# Nanobody variants against archaeal ribosomal protein uL23

A protein surface that mixes oily side chains with acidic ones poses an awkward chemical problem. Covering the oily groups is favorable, but it can also strip water from nearby carboxylates and backbone groups, which then need new partners. The site considered here, a patch of helices and loops on the archaeal large ribosomal subunit protein uL23, was such a surface, and the binder was a nanobody (VHH). All structures were computed, and the binding outcomes drawn from them were predictions rather than measurements.

Target sequence: MEVDRAWEVIENPHMTEQAMDMIDQENKLVLMVDLEADKNQVQDAIETLFDVTVEKVNTNITSSAKKKAFVRLSPSDDAMDLATELGMM

Starting nanobody: EVQLVESGGGLVQPGGSLRLSCAASGFPVDRRRMSWVRQAPGKGLEWIGRIAIATLLKYNPSLKSLVTISRDNSKNTLYLQMNSLRAEDTATYYCATRKTPGDELELDYWGQGTTVTVSS

A model of the two together, with the target as the first chain:
């Protein structure tokens, strides 16, 4: 993915207590992403920017018409490291 | 044209510290994965670590406590800070990058290297 597009896809971390528990318990990040981005584009953006392997992406659209992405990393990568870099810790 | 130029090597005593620099041209350092690699005399290449586009660091576990990688986007420069140096850290140090982000397995562009000698 083009780097400029990747930064457009990844908007900001989702900073709830439940999202923070997922980092440690499920190796999973919760991010707000471009409404027009699909699961494959979210995966490609994360892999491009952070040089990690994404295992699975789930998305939903919130009541405020924003897209939330649940990004699980492969066991070889630690979601805590990405969370720290994103300023979630 | 992509070019990487390492500097900051030299003679250092055991226990000493050095900061190596890698001046990049032809591309912005924050738009590619940047890596440090070293080669001791008569030995193979040893990967030191890398910095991702989004600044996430990864290090060789055996070197993690001895090195720190950083990047200064305003100077288009990559750094390797090395501490508590020992004779086995004597090597030529290279910075390297890949042509494109993604599924590349090999580093495509290398600098000429800078030599660090750790000796009394």
């Amino acid at each position: 993915m083009e780097v400029d597009r990747a930064w457009e896809v990844i908007e900001n971390p989702h900073m709830t207590e439940q999202a923070m528990d997922m980092i440690d318990q499920e190796n999973k990040l919760v991010l707000m992403v471009d409404l027009e981005a699909d699961k494959n584009q979210v995966q490609d953006a994360i892999e491009t920017l952070f040089d990690v392997t994404v295992e699975k992406v789930n998305t939903n659209i919130t009541s405020s018409a924003k897209k939330k992405a649940f990004v699980r990393l492969s066991p070889s990568d630690d979601a805590m490291d990405l969370a720290t870099e994103l300023g979630m810790m | 044209e992509v070019q990487l130029v390492e500097s900051g090597g030299g003679l250092v005593q055991p226990g000493g510290s050095l900061r190596l620099s890698c001046a990049a041209s032809g591309f912005p350092v924050d738009r590619r994965r940047m890596s440090w690699v070293r080669q001791a005399p008569g030995k193979g290449l040893e990967w030191i670590g890398r910095i991702a586009i989004a600044t996430l660091l990864k290090y060789n576990p055996s070197l993690k406590s001895l090195v720190t990688i950083s990047r200064d986007n305003s100077k288009n420069t990559l750094y390797l800070q090395m501490n508590s140096l020992r004779a086995e850290d004597t090597a030529t140090y290279y910075c390297a990058t890949r042509k494109t982000p993604g599924d590349e397995l090999e580093l495509d562009y290398w600098g000429q290297g800078t030599t660090v000698t750790v000796s009394s």

Residues are numbered sequentially along each chain, without an antibody numbering scheme. Every swap was made in the binder, on the best design so far. At the start, the binder met the target through two of its three binding loops, CDR1 and CDR2.

1. The Arg50→Tyr/Thr55→Ser mutant was classified, by prediction, as strongly affinity-reducing. In the binder's CDR2, Arg50 had lain against target Asp51, forming a salt bridge to its side chain and a hydrogen bond to its backbone, while Thr55 had touched target Glu85. The variant could not be placed reliably on the target. Losing the charge pair was a plausible cause, though neither swap was tested alone. The starting design was kept.

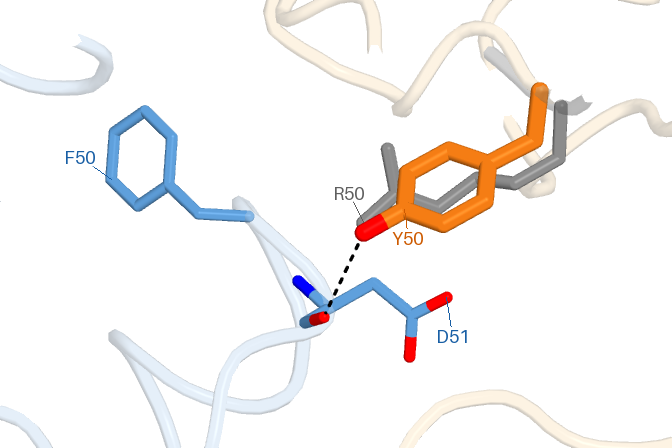
Arg50→Tyr beside target Phe50 and Asp51, with the old side chain in gray, the new one in orange and target residues in blue. Each close-up shows one of several predicted models, with close polar atoms joined by dashes; the discussion ignores those that don't recur across predictions.

2. Next to the best design so far, the Thr55→Gly/Leu56→Phe variant was predicted to bind about equally well. Binder Leu56, in CDR2, had rested on target Phe50, Asp81 and Leu82, and the larger phenylalanine also reached target Val52 and Glu85. Glycine kept only a trace of the threonine's contact with Glu85. The two effects may have cancelled, or both may have been small. Neither swap was carried forward.

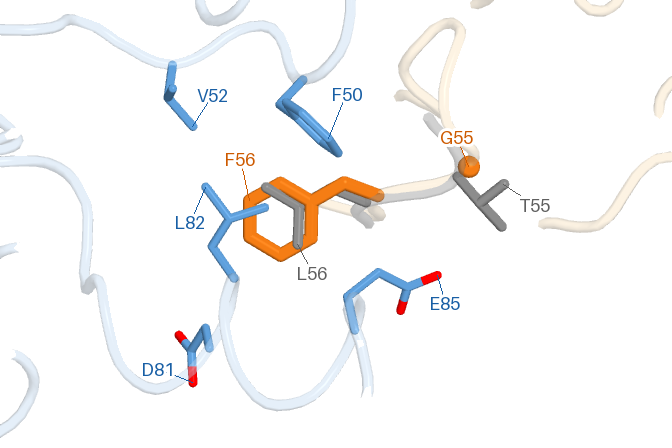
Thr55→Gly/Leu56→Phe with target Phe50, Val52, Asp81, Leu82 and Glu85.

3. Binding to the target after Arg31→Tyr/Glu104→Pro improved, according to the prediction. In CDR1, binder Arg31 had touched target Val3 and formed a salt bridge with target Asp4. Tyrosine lay against both and hydrogen-bonded to Asp4, a reasonable match for an oily residue beside an acid. Binder position 104, in CDR3, had no steady contact before or after, although proline could have helped by stiffening the loop or removing a negative charge. Both swaps were carried forward, with the credit unresolved.

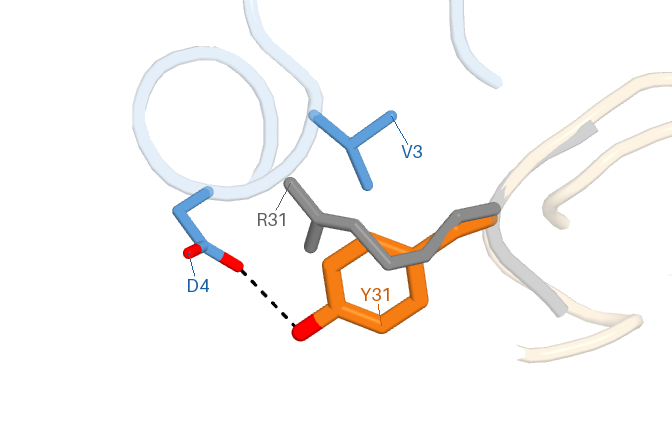
Arg31→Tyr with target Val3 and Asp4.

4. For the Ile53→Leu variant, binding was expected to be far weaker than that of the best design so far. Binder Ile53, in CDR2, had nestled against target Val3, Thr48 and Leu49, with a backbone-to-backbone hydrogen bond to Leu49. Leucine gave no dependable bound arrangement and was dropped. Because these side chains share their size and oiliness but branch at different carbons, the result suggested that shape mattered here.

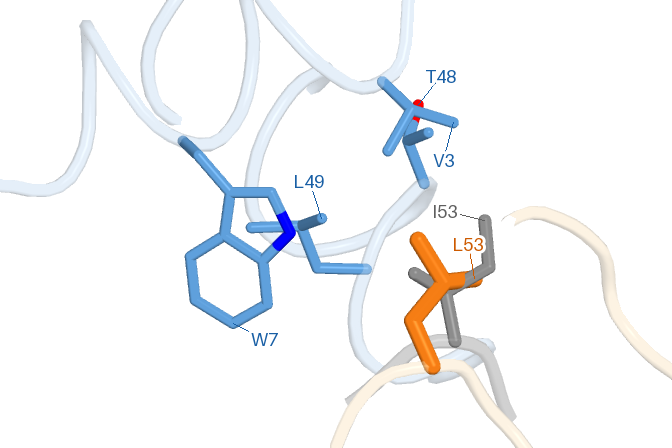
Ile53→Leu laid onto the earlier design's pose, with target Val3, Trp7, Thr48 and Leu49.

5. The pair Leu56→Tyr/Pro101→Leu was predicted to underperform the best design so far by a wide margin. Binder Leu56 had contacted target Phe50, Asp81 and Leu82, while Pro101 in CDR3 had only grazed target Glu47. No trustworthy complex emerged, and the pair was discarded. Phenylalanine had been tolerated at position 56 in trial 2, so ring size alone seemed a poor explanation. The added hydroxyl or the lost proline could have been responsible.

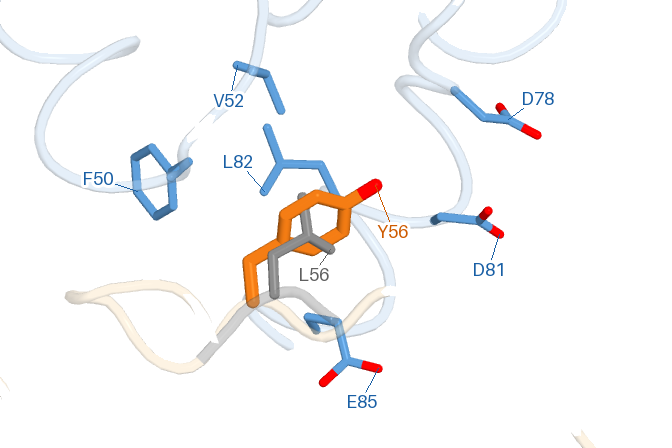
Leu56→Tyr with target Phe50, Val52, Asp78, Asp81, Leu82 and Glu85.

6. The computed binding outcome for Arg33→Leu/Ala54→Val, against the best design so far, was a loss. Leucine at CDR1 position 33 still touched target Asp51 but gave up the arginine's salt bridge. Valine at CDR2 position 54 kept the alanine's contacts with target Trp7, Leu49 and Phe50, including the backbone hydrogen bond to Leu49, and added target Glu85. Meanwhile, binder Ile53 lost touch with target Thr48. Either the missing charge or crowding by valine might explain the result, and neither swap was kept.

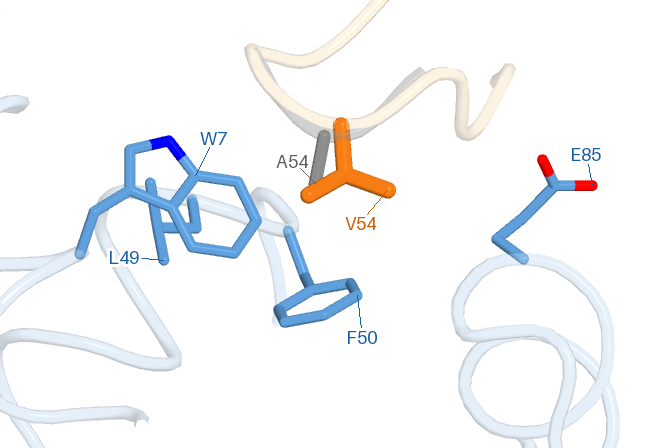
Ala54→Val with target Trp7, Leu49, Phe50 and Glu85.

7. The Leu56→Asn mutant was classified as affinity-enhancing in the prediction. Asparagine retained the leucine's contacts with target Phe50 and Leu82, exchanged target Asp81 for Glu85, and added a hydrogen bond to the Phe50 backbone. Next door, binder Leu57 gained a backbone hydrogen bond to Glu85. A small amide probably suited this spot because it could satisfy a polar backbone group that leucine could only cover. The swap was carried forward.

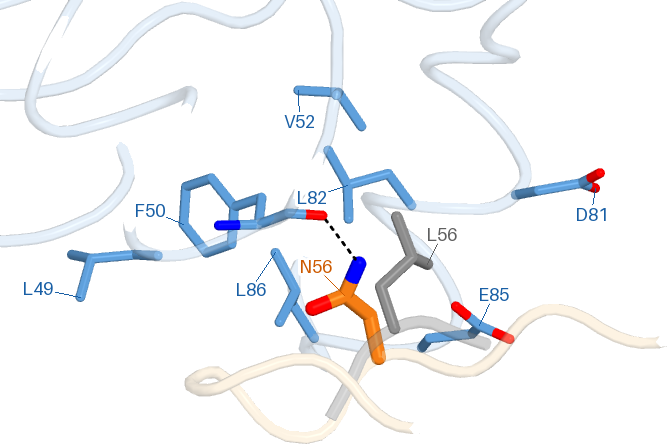
Leu56→Asn among target residues including Phe50, Asp81, Leu82 and Glu85.

8. Compared with the best design so far, the Tyr31→His/Arg50→Lys variant was modelled as binding worse. Histidine still touched target Val3 but lost both the packing and the hydrogen bond with target Asp4. Lysine reproduced the arginine's interactions with target Asp51. Elsewhere, binder Arg33 gained a hydrogen bond to the backbone of target Glu47, and binder Arg98 a salt bridge with Asp51. The contacts pointed toward position 31 as the cause, without clearing the lysine. Both swaps were set aside.

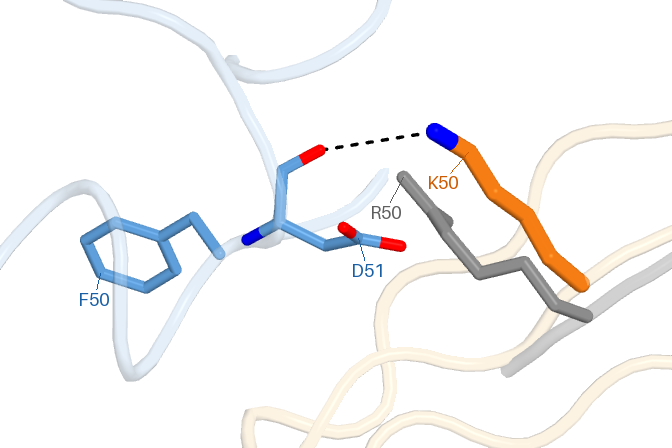
Arg50→Lys with target Phe50 and Asp51.

9. Predicted binding to the target after Ala54→Ser was greatly reduced. Binder Ala54 had sat among target Trp7, Leu49 and Phe50, and with serine the nanobody found no convincing position. Serine adds only a hydroxyl, but burying that group among hydrophobic side chains would likely cost its bonds to water with little in return. Alanine stayed.

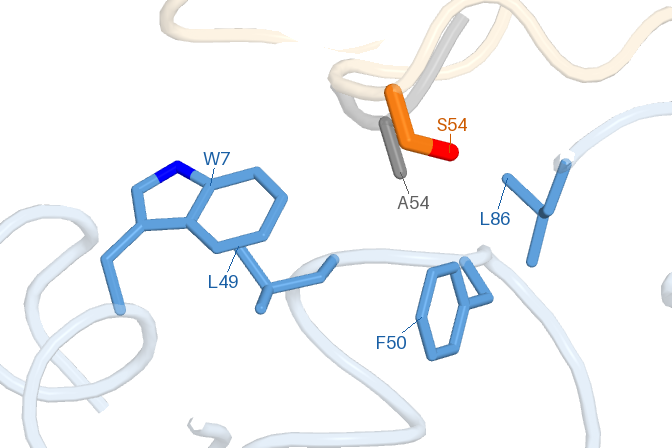
Ala54→Ser laid onto the earlier design's pose, with target Trp7, Leu49, Phe50 and Leu86.

10. For Ala54→Met/Pro101→Ser, the expectation was much weaker binding than for the best design so far. By this stage binder Pro101 rested on target Thr48, so both swaps altered contact residues, and the variant's placement was too uncertain to interpret. Methionine is oily enough for the neighborhood of target Trp7 and Phe50 but may have been too long. Serine may also have loosened CDR3. Neither was retained.

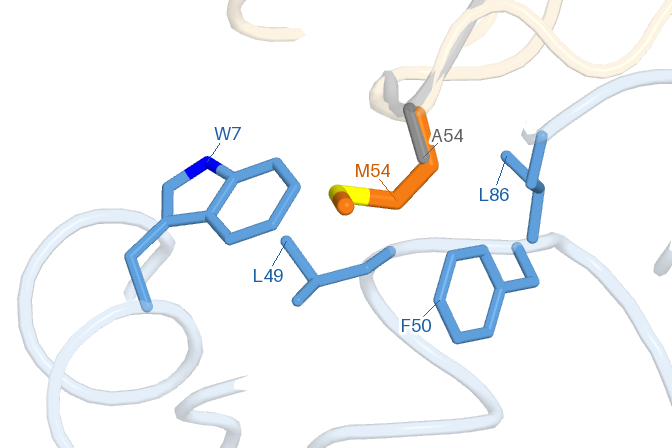
Ala54→Met superimposed on the earlier design's pose, with target Trp7, Leu49, Phe50 and Leu86.

11. The single swap Pro101→Gly fell far below the best design so far in predicted binding. The proline had leaned on target Thr48, and the glycine variant yielded no reliable complex. Proline restricts the backbone whereas glycine frees it, so the damage may have come from a floppier CDR3 as well as the loss of a contact surface. Proline was kept.

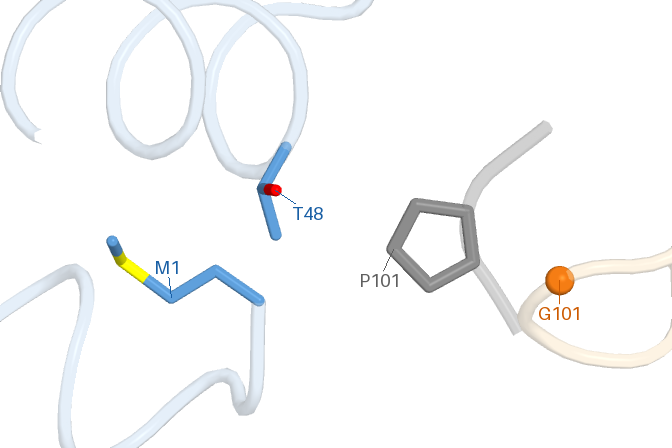
Pro101→Gly laid onto the earlier design's pose, with target Met1 and Thr48.

12. The predicted outcome for Ala54→Asp/Pro101→Leu, relative to the best design so far, was a large loss. No credible binding geometry was found. In the old arrangement, aspartate would have pushed a charge against target Trp7, Leu49 and Phe50, which is usually costly. However, replacing binder Pro101 had been damaging by itself in trial 11, so aspartate could not be assigned the blame. The pair was rejected.

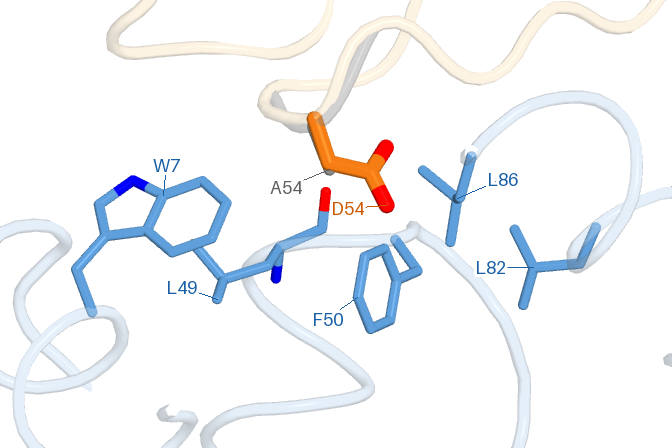
Ala54→Asp superimposed on the earlier design's pose, with target Trp7, Leu49, Phe50, Leu82 and Leu86.

13. The Tyr31→Asn/Ile53→Leu mutant was computed to be strongly affinity-reducing. Binder Tyr31 and Ile53 had both touched target Val3, with the tyrosine also bonding to target Asp4 and the isoleucine to the backbone of target Leu49. The variant had no well-defined placement and was dropped. Since Ile53→Leu alone had caused a large loss, this trial said little about asparagine at position 31.

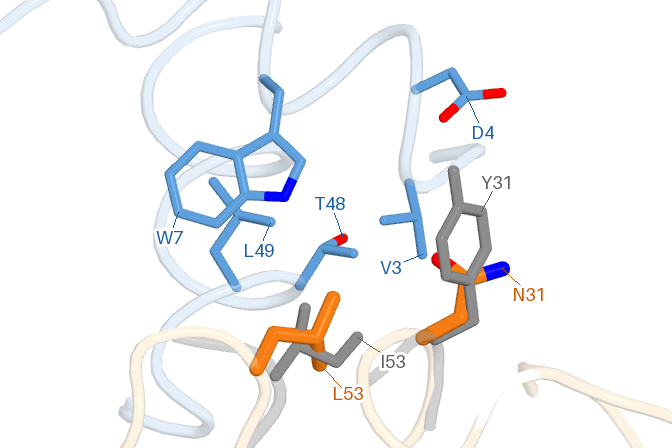
Tyr31→Asn/Ile53→Leu laid onto the earlier design's pose, with target Val3, Asp4, Trp7, Thr48 and Leu49.

14. Beside the best design so far, the Tyr31→Trp variant was predicted to bind far worse. It could not be positioned with confidence, leaving only the tyrosine's contacts with target Val3 and Asp4 as a guide. Tryptophan is bulkier and carries its hydrogen-bond donor in a different place, so it may have been unable to serve both residues. An aromatic ring was apparently not enough, and tyrosine remained.

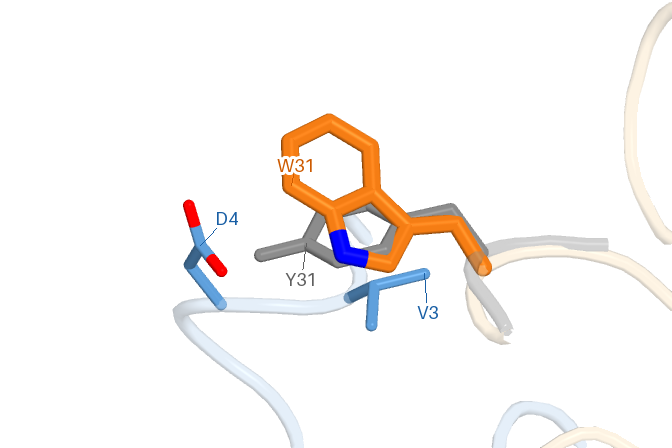
Tyr31→Trp superimposed on the earlier design's pose, with target Val3 and Asp4.

15. Modelled binding after Tyr31→Glu/Asn56→Leu was sharply reduced. Glutamate put a negative charge near target Asp4, where tyrosine had offered a hydrogen bond. The restored leucine touched target Asp81 and Leu82 but lacked the asparagine's contacts with target Phe50 and Glu85, and binder Leu57 lost its backbone hydrogen bond to Glu85. Charge repulsion and the reversal of trial 7 probably both contributed. Neither swap was kept.

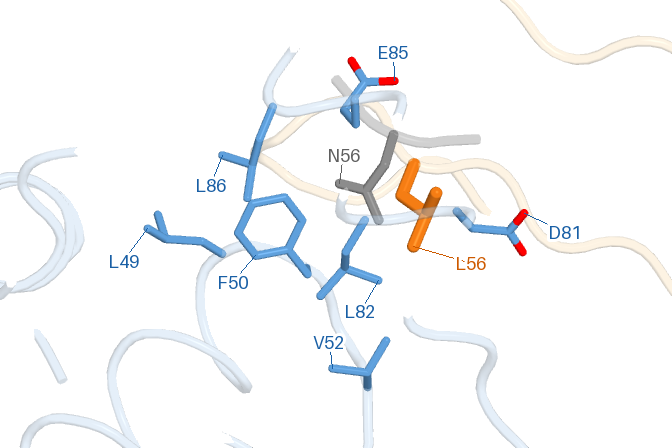
Asn56→Leu among target residues including Phe50, Asp81, Leu82 and Glu85.

16. For the Arg33→His/Thr55→Gly variant, binding was expected to be stronger than that of the best design so far. Histidine gave up the salt bridge with target Asp51 but lay against that residue and hydrogen-bonded to the backbone of target Thr48. Binder Arg98, in CDR3, now paired with Asp51, a compensation not seen with leucine in trial 6. Binder Thr55 had by then no steady contact, and glycine merely brushed target Glu85, while binder Ile53 lost its contact with Thr48. The new polar contacts were a plausible source of the gain, though histidine was never tested alone. Both swaps were carried forward.

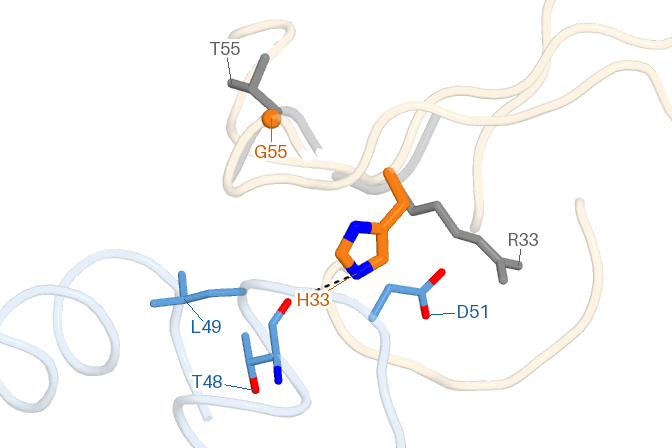
Arg33→His/Thr55→Gly with target Thr48, Leu49 and Asp51.

17. The swap Lys58→Tyr was predicted to underperform the best design so far severely. Binder Lys58, in CDR2, had formed a salt bridge with Asp77 in a target loop, and the tyrosine variant gave no dependable model of the complex. A neutral ring cannot replace that charge pair, and its bulk may have added to the difficulty. Lysine stayed.

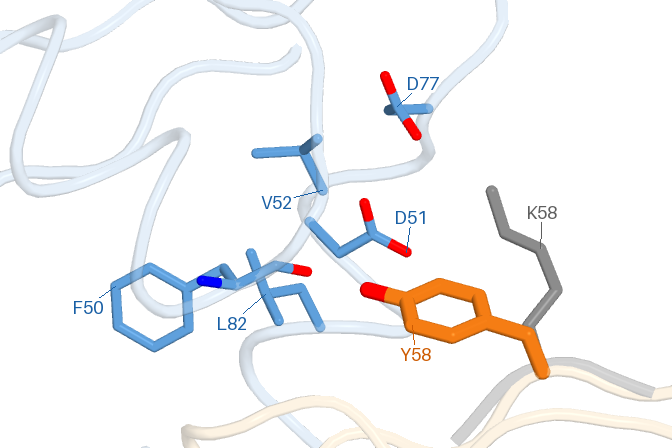
Lys58→Tyr laid onto the earlier design's pose, with target Phe50, Asp51, Val52, Asp77 and Leu82.

18. The computed outcome for Tyr31→Asp, with the best design so far as the comparison, was a large loss of binding. Aspartate only skimmed target Val3, the tyrosine's contacts with target Asp4 disappeared, and the nanobody shifted on the target. As with glutamate in trial 15, repulsion from Asp4 was a likely factor, together with the missing ring. The swap was discarded.

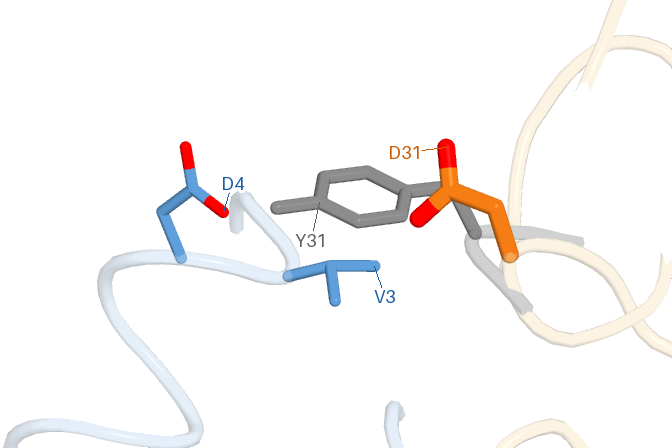
Tyr31→Asp with target Val3 and Asp4.

19. The Ile53→Val/Gly55→Tyr mutant was classified, by prediction, as affinity-reducing. Valine preserved the isoleucine's contacts with target Val3 and Leu49, including the backbone hydrogen bond, and tyrosine made as little contact with target Glu85 as glycine had. The contacts therefore did not explain the loss. Neither swap was adopted.

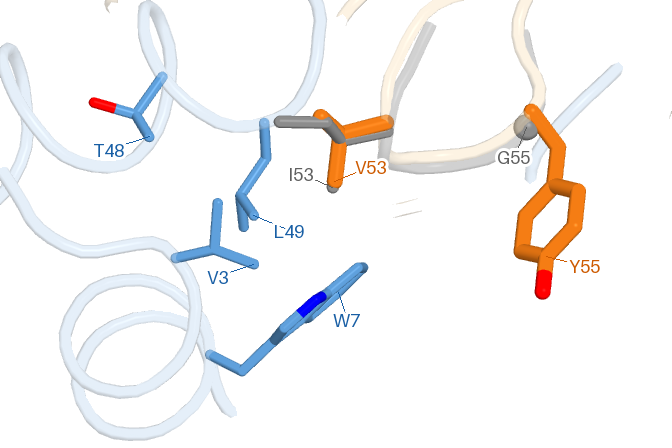
Ile53→Val/Gly55→Tyr with target Val3, Trp7, Thr48 and Leu49.

The best design overall came from trial 16 and was predicted to bind far better than the start. It carried Arg31→Tyr/Arg33→His/Thr55→Gly/Leu56→Asn/Glu104→Pro, and its interface was modelled with confidence.

Final nanobody: EVQLVESGGGLVQPGGSLRLSCAASGFPVDYRHMSWVRQAPGKGLEWIGRIAIAGNLKYNPSLKSLVTISRDNSKNTLYLQMNSLRAEDTATYYCATRKTPGDPLELDYWGQGTTVTVSS

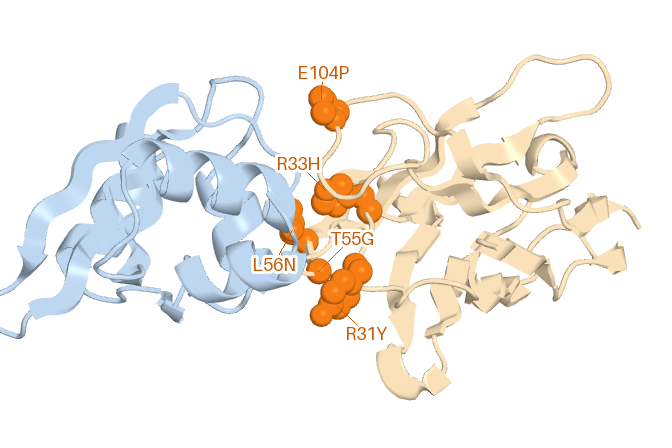
The whole final complex, with the target in pale blue, the binder in pale orange and the side chains that differ from the start as orange spheres.

The predictions favored a binder whose CDR2 fitted closely over the target's hydrophobic residues Val3, Trp7, Leu49 and Phe50. Binder Ala52, Ile53 and Ala54 supplied that fit, the latter two also bonding backbone to backbone with target Leu49. Position 53 did best with isoleucine's particular shape, and position 54 with a very small nonpolar side chain.

Around this center, the predictions favored partners for the target's acids and backbone. Binder Arg50 and Arg98 offered positive charge to target Asp51, as binder Lys58 did to target Asp77. Neutral hydrogen-bonding side chains served elsewhere: binder Tyr31 for target Asp4, binder Asn56 for the backbone of target Phe50, and binder His33, introduced together with Gly55, for the backbone of target Thr48.

The clearest changes to avoid, on the same computed evidence, were an acid or tryptophan at binder position 31, leucine at 53, serine at 54, tyrosine at 58 and glycine at 101. Every variant that enlarged binder Ala54 or replaced binder Arg50 or Pro101 fared worse, although most of those carried a second swap that may have shared the responsibility.